Substitutions in a minibinder against a Micromonospora tetratricopeptide repeat protein

The target was a tetratricopeptide repeat protein, or possibly one domain of it, from an unclassified Micromonospora.

Target sequence: MAQDRERILGADHTASLNARRNLGLALAIRGQHNRARSVLTDVLADYIRVLGAAHPYTASAQSSLDRLPSLHEFTW

Starting design, a 91-residue minibinder: MSEAIVKLAKKLAKKAIRKHSDILDEFIEALANSENPEEVQEEFTEEFFEKIWSELEVALEENGFSPDDIEKIRPRVRRFVAFILDLFLEN

Computed backbone of the complex, before any changes:
Amino acid sequence: MAQDRERILGADHTASLNARRNLGLALAIRGQHNRARSVLTDVLADYIRVLGAAHPYTASAQSSLDRLPSLHEFTW
Amino acid sequence: MSEAIVKLAKKLAKKAIRKHSDILDEFIEALANSENPEEVQEEFTEEFFEKIWSELEVALEENGFSPDDIEKIRPRVRRFVAFILDLFLEN
């Protein structure tokens, strides 16, 4: 789904960035933590380049990356 | 409540979430098509939790935990599912 949307929408696009962010999160939930971090780090750089560091979507992507350790530290 | 049931419930919940990750794909699709993501998250939290809990409850019983202890951990498992889905919301 995320890769199909990226191919369809091309390089122009917050939708493509958002799909990559969701792919990274899904990888983390599936237990692929190193790959998830790599994907989210790469897409954050692209958010910054395309939208700027202050853009709300860039802030959301940064938040996603920062929250990955909380999967292990969630208070039960 | 003992640390033993918490540790096991956490392990089992993570395993069950990965097993049923097709629901996660449906959730992501629903978010993309909705103007009310918090409502979508609430609906999918219920669906995802019920599926996971049906498996966890059995496993916890098989590991010898009492019905009372199992009922005490139930809302924490729901809170964990909600936390997982919240990661996908923009904020």

All structures and binding effects here were computed, and would need experiments to confirm them.

The binder met the target mainly through helices 1 and 3. Its Lys10, Ala13, Arg76, Val77 and Phe80 gathered around Trp76 in the target's tail, while its Leu24, Ile84 and Phe88 covered the target helix bearing Leu25, Ala26 and Ile29. Binder Asp25 and Asp86 formed salt bridges with target Arg30 and Arg67, respectively. This design was the first baseline.

Phe88→Ile, in binder helix 3, was predicted to strongly disfavor complex formation. The phenyl ring had rested against target Asn22, Leu25 and Ile29, and the variant could not be placed reliably on the target. Isoleucine is also hydrophobic, so the site probably needed the ring's reach or flat shape.

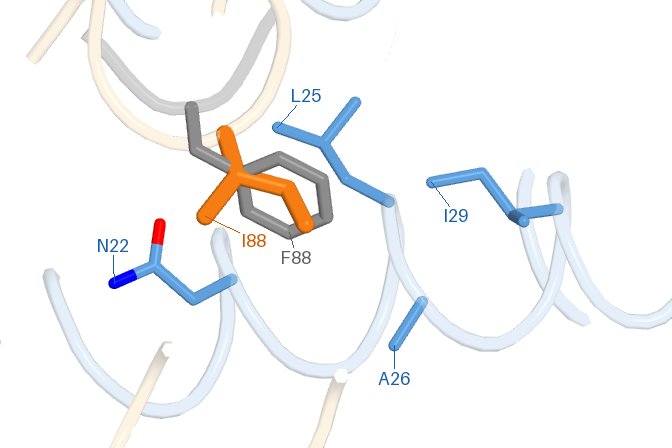
Binder Phe88→Ile, with the old side chain in gray, the new one in orange, and target Asn22, Leu25, Ala26 and Ile29 in blue. Dashes in these pictures mark polar contacts in a single prediction; the text counts only contacts that most of the models share.

Given Asp25→Tyr in helix 1, the binder was expected to bind about as well as before. A salt bridge to target Arg30 gave way to contact between the new ring and target Ala26. The two may have been of similar worth, and Asp25 stayed.

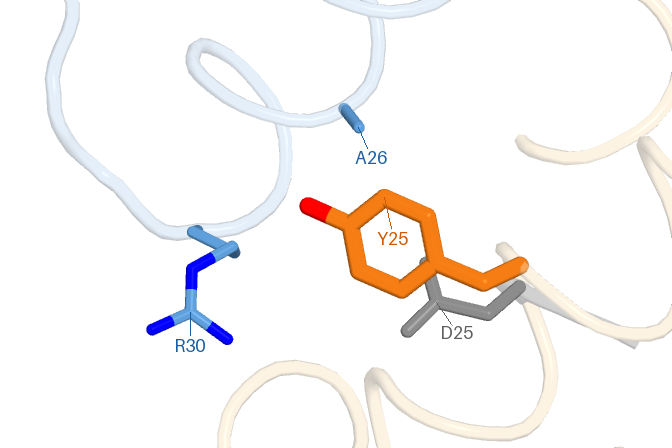
Binder Asp25→Tyr beside target Ala26 and Arg30.

The Leu24→Ser variant lost predicted affinity. From helix 1, the leucine had covered target Ala26 and Ile29, and with serine no dependable binding arrangement emerged. A small polar side chain was presumably a poor cover for this nonpolar patch, and the baseline stood.

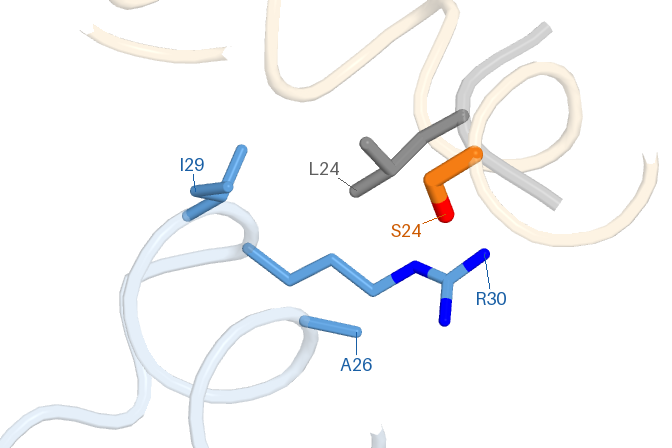
Binder Leu24→Ser, laid onto the baseline pose, with target Ala26, Ile29 and Arg30.

Following Lys10→Thr in helix 1, the modelled complex was about equally stable. Threonine kept the contact with target Trp76 and added a hydrogen bond to it, while binder Arg79 let go of target Phe74 and the Thr75 backbone. Gain and loss may have cancelled, and the substitution was not kept.

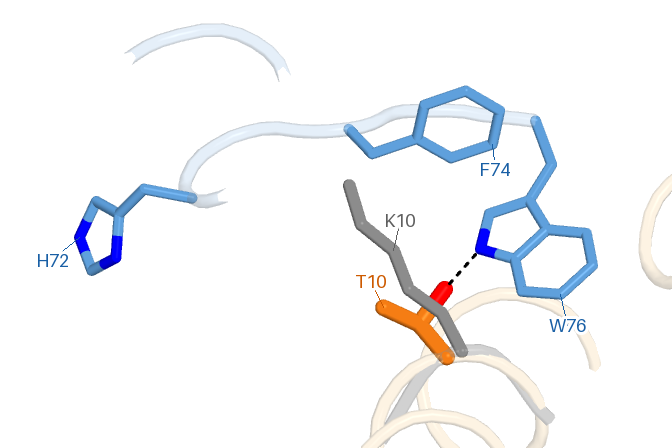
Binder Lys10→Thr near target His72, Phe74 and Trp76.

As for Phe80→Ala in helix 3, predicted binding was much like the baseline's. The ring had lain against target Phe74 and Trp76, whereas alanine only grazed Trp76. Binder Ile73 gained contact with that tryptophan, but binder Ile28 left target Asn22 and binder Arg79 left the tail. The ring apparently contributed less than its contacts suggested, though it remained in the baseline.

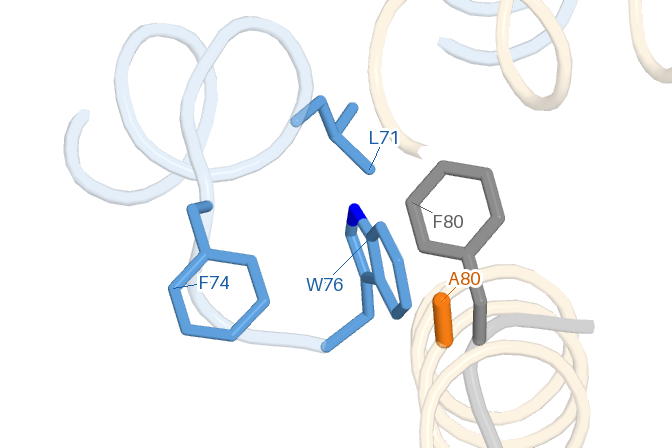
Binder Phe80→Ala with target Leu71, Phe74 and Trp76.

Arg76→Asn, also in helix 3, moved predicted binding in no clear direction. Like arginine, asparagine touched target Trp76 and hydrogen-bonded to its backbone, and binder Ile73 again reached the tryptophan. The positive charge seemed unnecessary here. The baseline was unchanged.

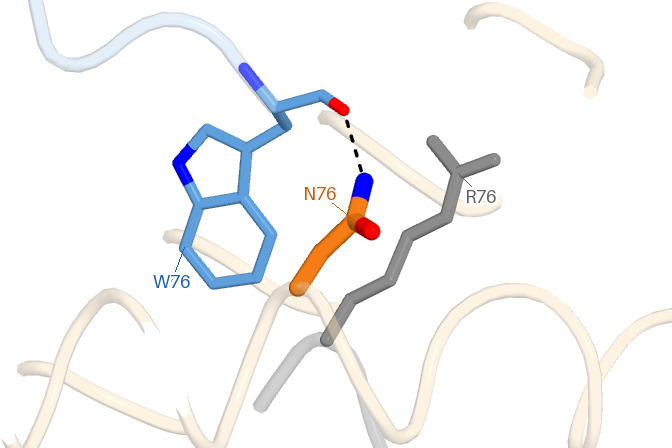
Binder Arg76→Asn next to target Trp76.

Leu89→Val, in the binder's terminal loop, was predicted to leave complex formation essentially unaffected. This residue's backbone hydrogen bond moved from target Arg21 to Ser60, and the backbone of binder Leu87 gained one to target Ser64. With only main-chain contacts involved, the side chain probably mattered little, and leucine stayed.

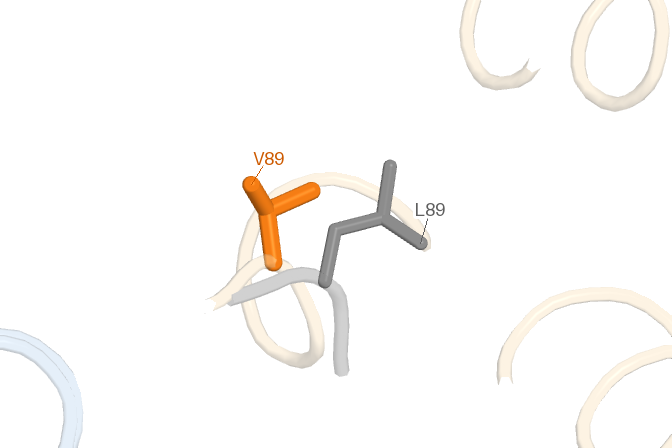
Binder Leu89→Val, with no target residue close enough to be drawn.

With Asp86→Glu in helix 3, the binder was expected to bind much as before. The longer acid only brushed target Arg67, where aspartate had formed a salt bridge. That bridge therefore seemed to add little, as is common when water competes for charged groups. Asp86 was retained.

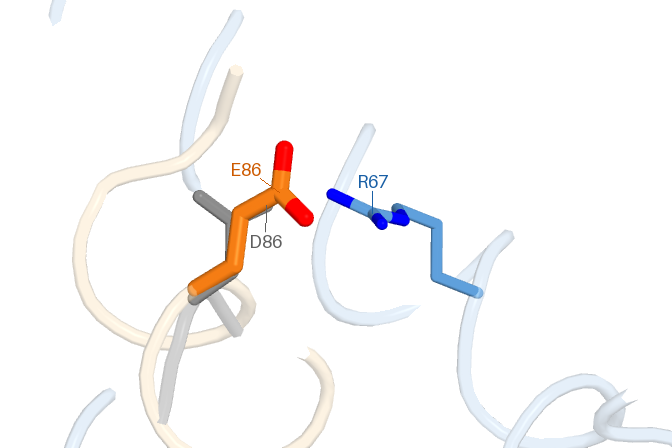
Binder Asp86→Glu beside target Arg67.

The Phe80→Lys variant gained predicted affinity and became the baseline. Lysine still lay along target Phe74, and it added a hydrogen bond to the target's Thr75 backbone, which a phenyl ring cannot offer. The binder shifted, bringing its Ala13 and Lys14 against target Phe74, with Lys14 also bonding to the target's His72 backbone. Binder Arg76 and Arg79 lost their hydrogen bonds to the tail, and Arg79 its contact with target Phe74. Since simply removing the ring had been neutral, the gain plausibly came from lysine's polar tip and the new seating.

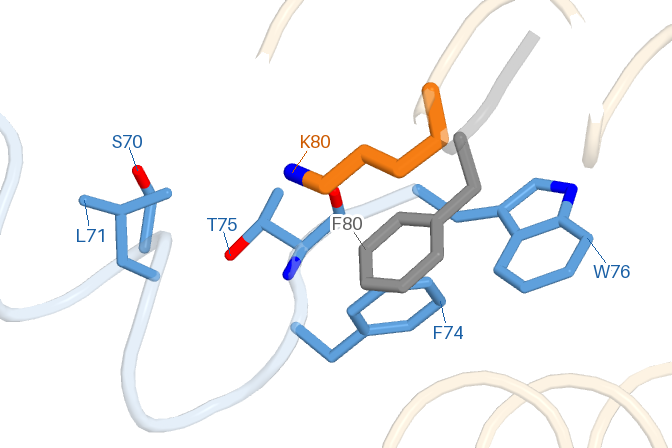
Binder Phe80→Lys with target Ser70, Leu71, Phe74, Thr75 and Trp76.

Following Glu90→Leu in the terminal loop, the modelled complex was more stable. In the baseline, glutamate had made a salt bridge to target Arg67 and a backbone hydrogen bond to target Ser60. Leucine instead nestled against target Asn18, Arg21 and Tyr57. Covering that surface apparently outweighed the polar bonds, along with contacts lost between binder Ala13 and target Trp76 and between binder Asn91 and target Asn18. Leu90 was carried forward with Lys80.

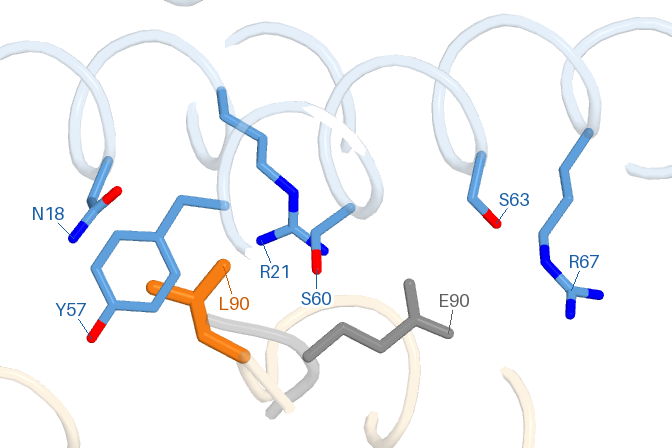
Binder Glu90→Leu among target Asn18, Arg21, Tyr57, Ser60 and Arg67.

With Phe88→His, the binder was predicted to hold the target far more loosely. Phenylalanine had fitted against target Asn22, Leu25 and Ile29, but the variant gave no trustworthy pose and was dropped. A flat ring alone was evidently not enough, perhaps because histidine is smaller and more polar.

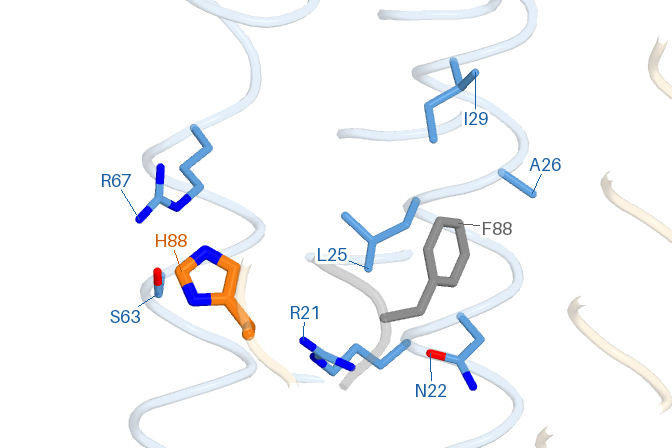
Binder Phe88→His, laid onto the baseline pose, near target Arg21, Asn22, Leu25 and Ile29.

Leu87→Asn, in helix 3, sent predicted binding downward. Asparagine kept the backbone hydrogen bond to target Arg21 and the contacts with target Leu25 and Leu71, and it hydrogen-bonded to target Arg67 where leucine had leaned against it. Binder Ala9 and Phe83 also reached target Trp76 and Leu71, respectively. Despite these additions, putting an amide between leucines probably cost more in lost hydration than the bond repaid. Leu87 stayed.

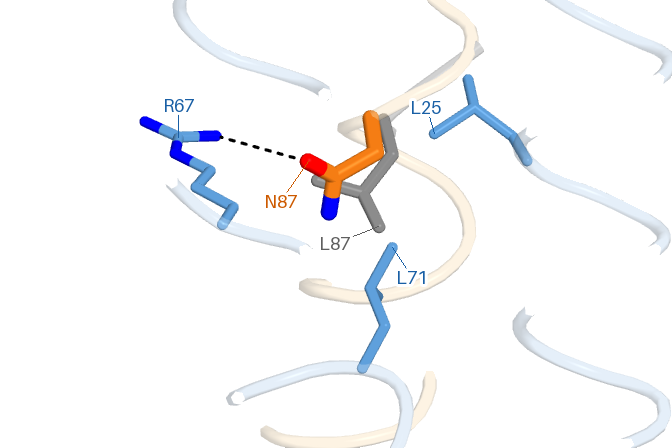
Binder Leu87→Asn with target Leu25, Arg67 and Leu71.

Phe88→Tyr was predicted to have little effect on complex formation. Tyrosine held on to target Asn22 and Leu25, lost Ile29, and bonded through its backbone to target Arg21. Elsewhere, target Leu71 exchanged binder Leu87 for Phe83 and Ile84, target Arg30 lost its bonds to binder Ser21 and Asp25, and target Arg67 paired with binder Asp86. Set beside isoleucine and histidine, this suggested that a six-membered aromatic ring was what the site required. Phe88 was retained.

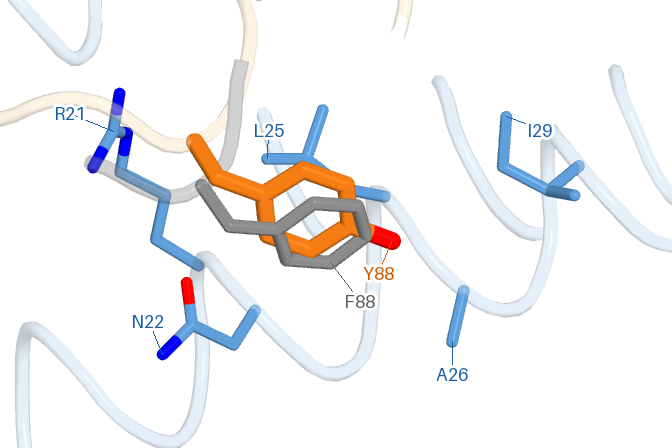
Binder Phe88→Tyr with target Arg21, Asn22, Leu25, Ala26 and Ile29.

Given Lys80→Leu, the binder was expected to bind worse. Leucine touched target Phe74 but gave up target Trp76 and the hydrogen bond to the Thr75 backbone. New contacts from binder Ala9, Leu89 and Asn91 did not compensate. This supported the reading that lysine's amine mattered more than hydrophobic bulk, and Lys80 stayed.

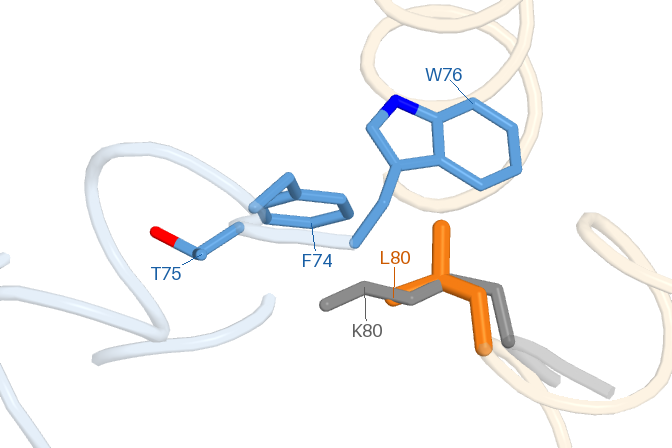
Binder Lys80→Leu beside target Phe74, Thr75 and Trp76.

The Ile17→Val variant, altered in helix 1, gained predicted affinity and became the baseline. Both side chains touched target Phe74, and the only new contact was binder Ala13 returning to target Trp76. Trimming a methyl group may have let the tail settle closer, but the contacts did not fully explain the gain.

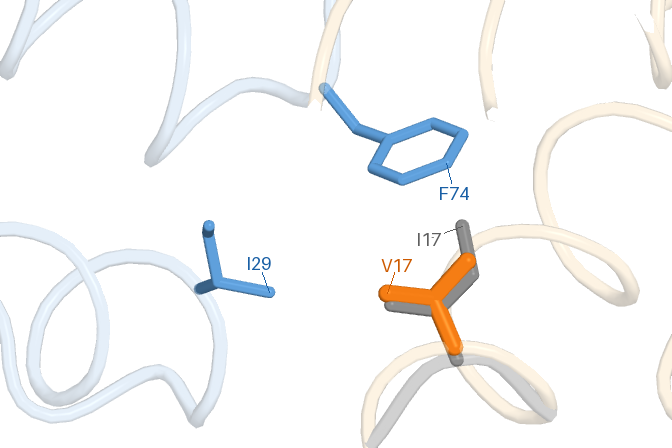
Binder Ile17→Val near target Ile29 and Phe74.

Following Lys10→Gly, the modelled complex was about as stable as the baseline. Lysine had lain across target Phe74 and Trp76, which glycine hardly reached. The tryptophan left binder Ala13 but gained contacts with binder Val6 and Ala9, plus a hydrogen bond from binder Arg76 to its backbone. Binder Asp22 lost its salt bridge to target Arg30. As with threonine, the interface seemed able to adjust, and Lys10 was retained.

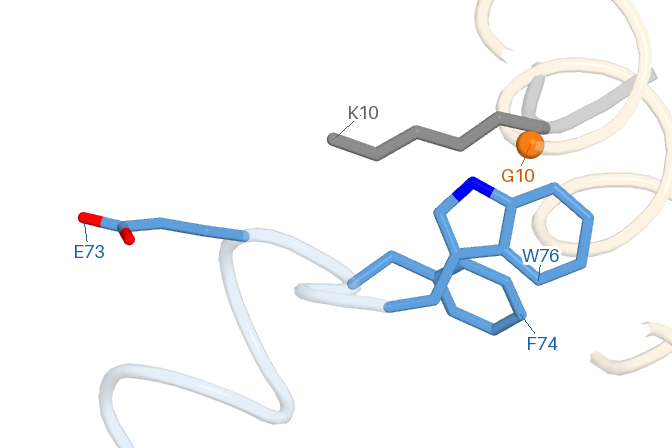
Binder Lys10→Gly with target Glu73, Phe74 and Trp76.

The best design combined Ile17→Val, Phe80→Lys and Glu90→Leu. It was predicted to bind far better than the starting design, with a confidently modelled interface.

Final sequence: MSEAIVKLAKKLAKKAVRKHSDILDEFIEALANSENPEEVQEEFTEEFFEKIWSELEVALEENGFSPDDIEKIRPRVRRKVAFILDLFLLN

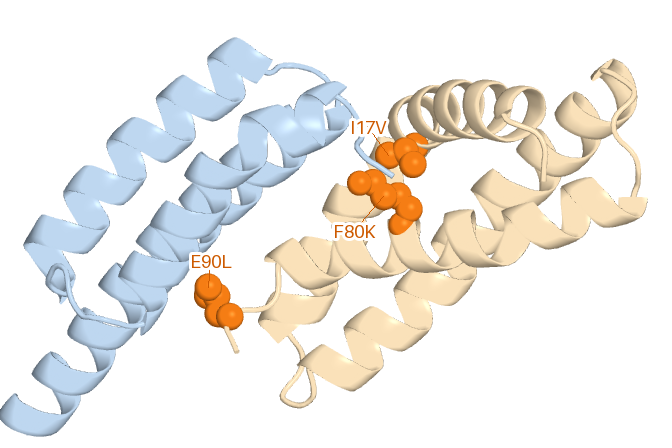
The whole final complex, with the target in pale blue, the binder in pale orange, and binder Val17, Lys80 and Leu90 as orange spheres.

Overall, the predictions favored nonpolar cover for the target surface around Leu25, Ala26 and Ile29, supplied by leucines at binder positions 24 and 87 and phenylalanine or tyrosine at 88. Leucine at binder position 90 extended that cover toward target Tyr57. At the target's tail, they favored valine over isoleucine at binder position 17, and at 80 a lysine able both to lie along target Phe74 and to bond to the neighboring backbone. Binder positions 10, 25, 76, 86 and 89 tolerated the substitutions tried, and individual salt bridges appeared dispensable. The choices to avoid were small polar side chains at 24 or 87, isoleucine or histidine at 88, and a purely hydrophobic replacement for the lysine at 80.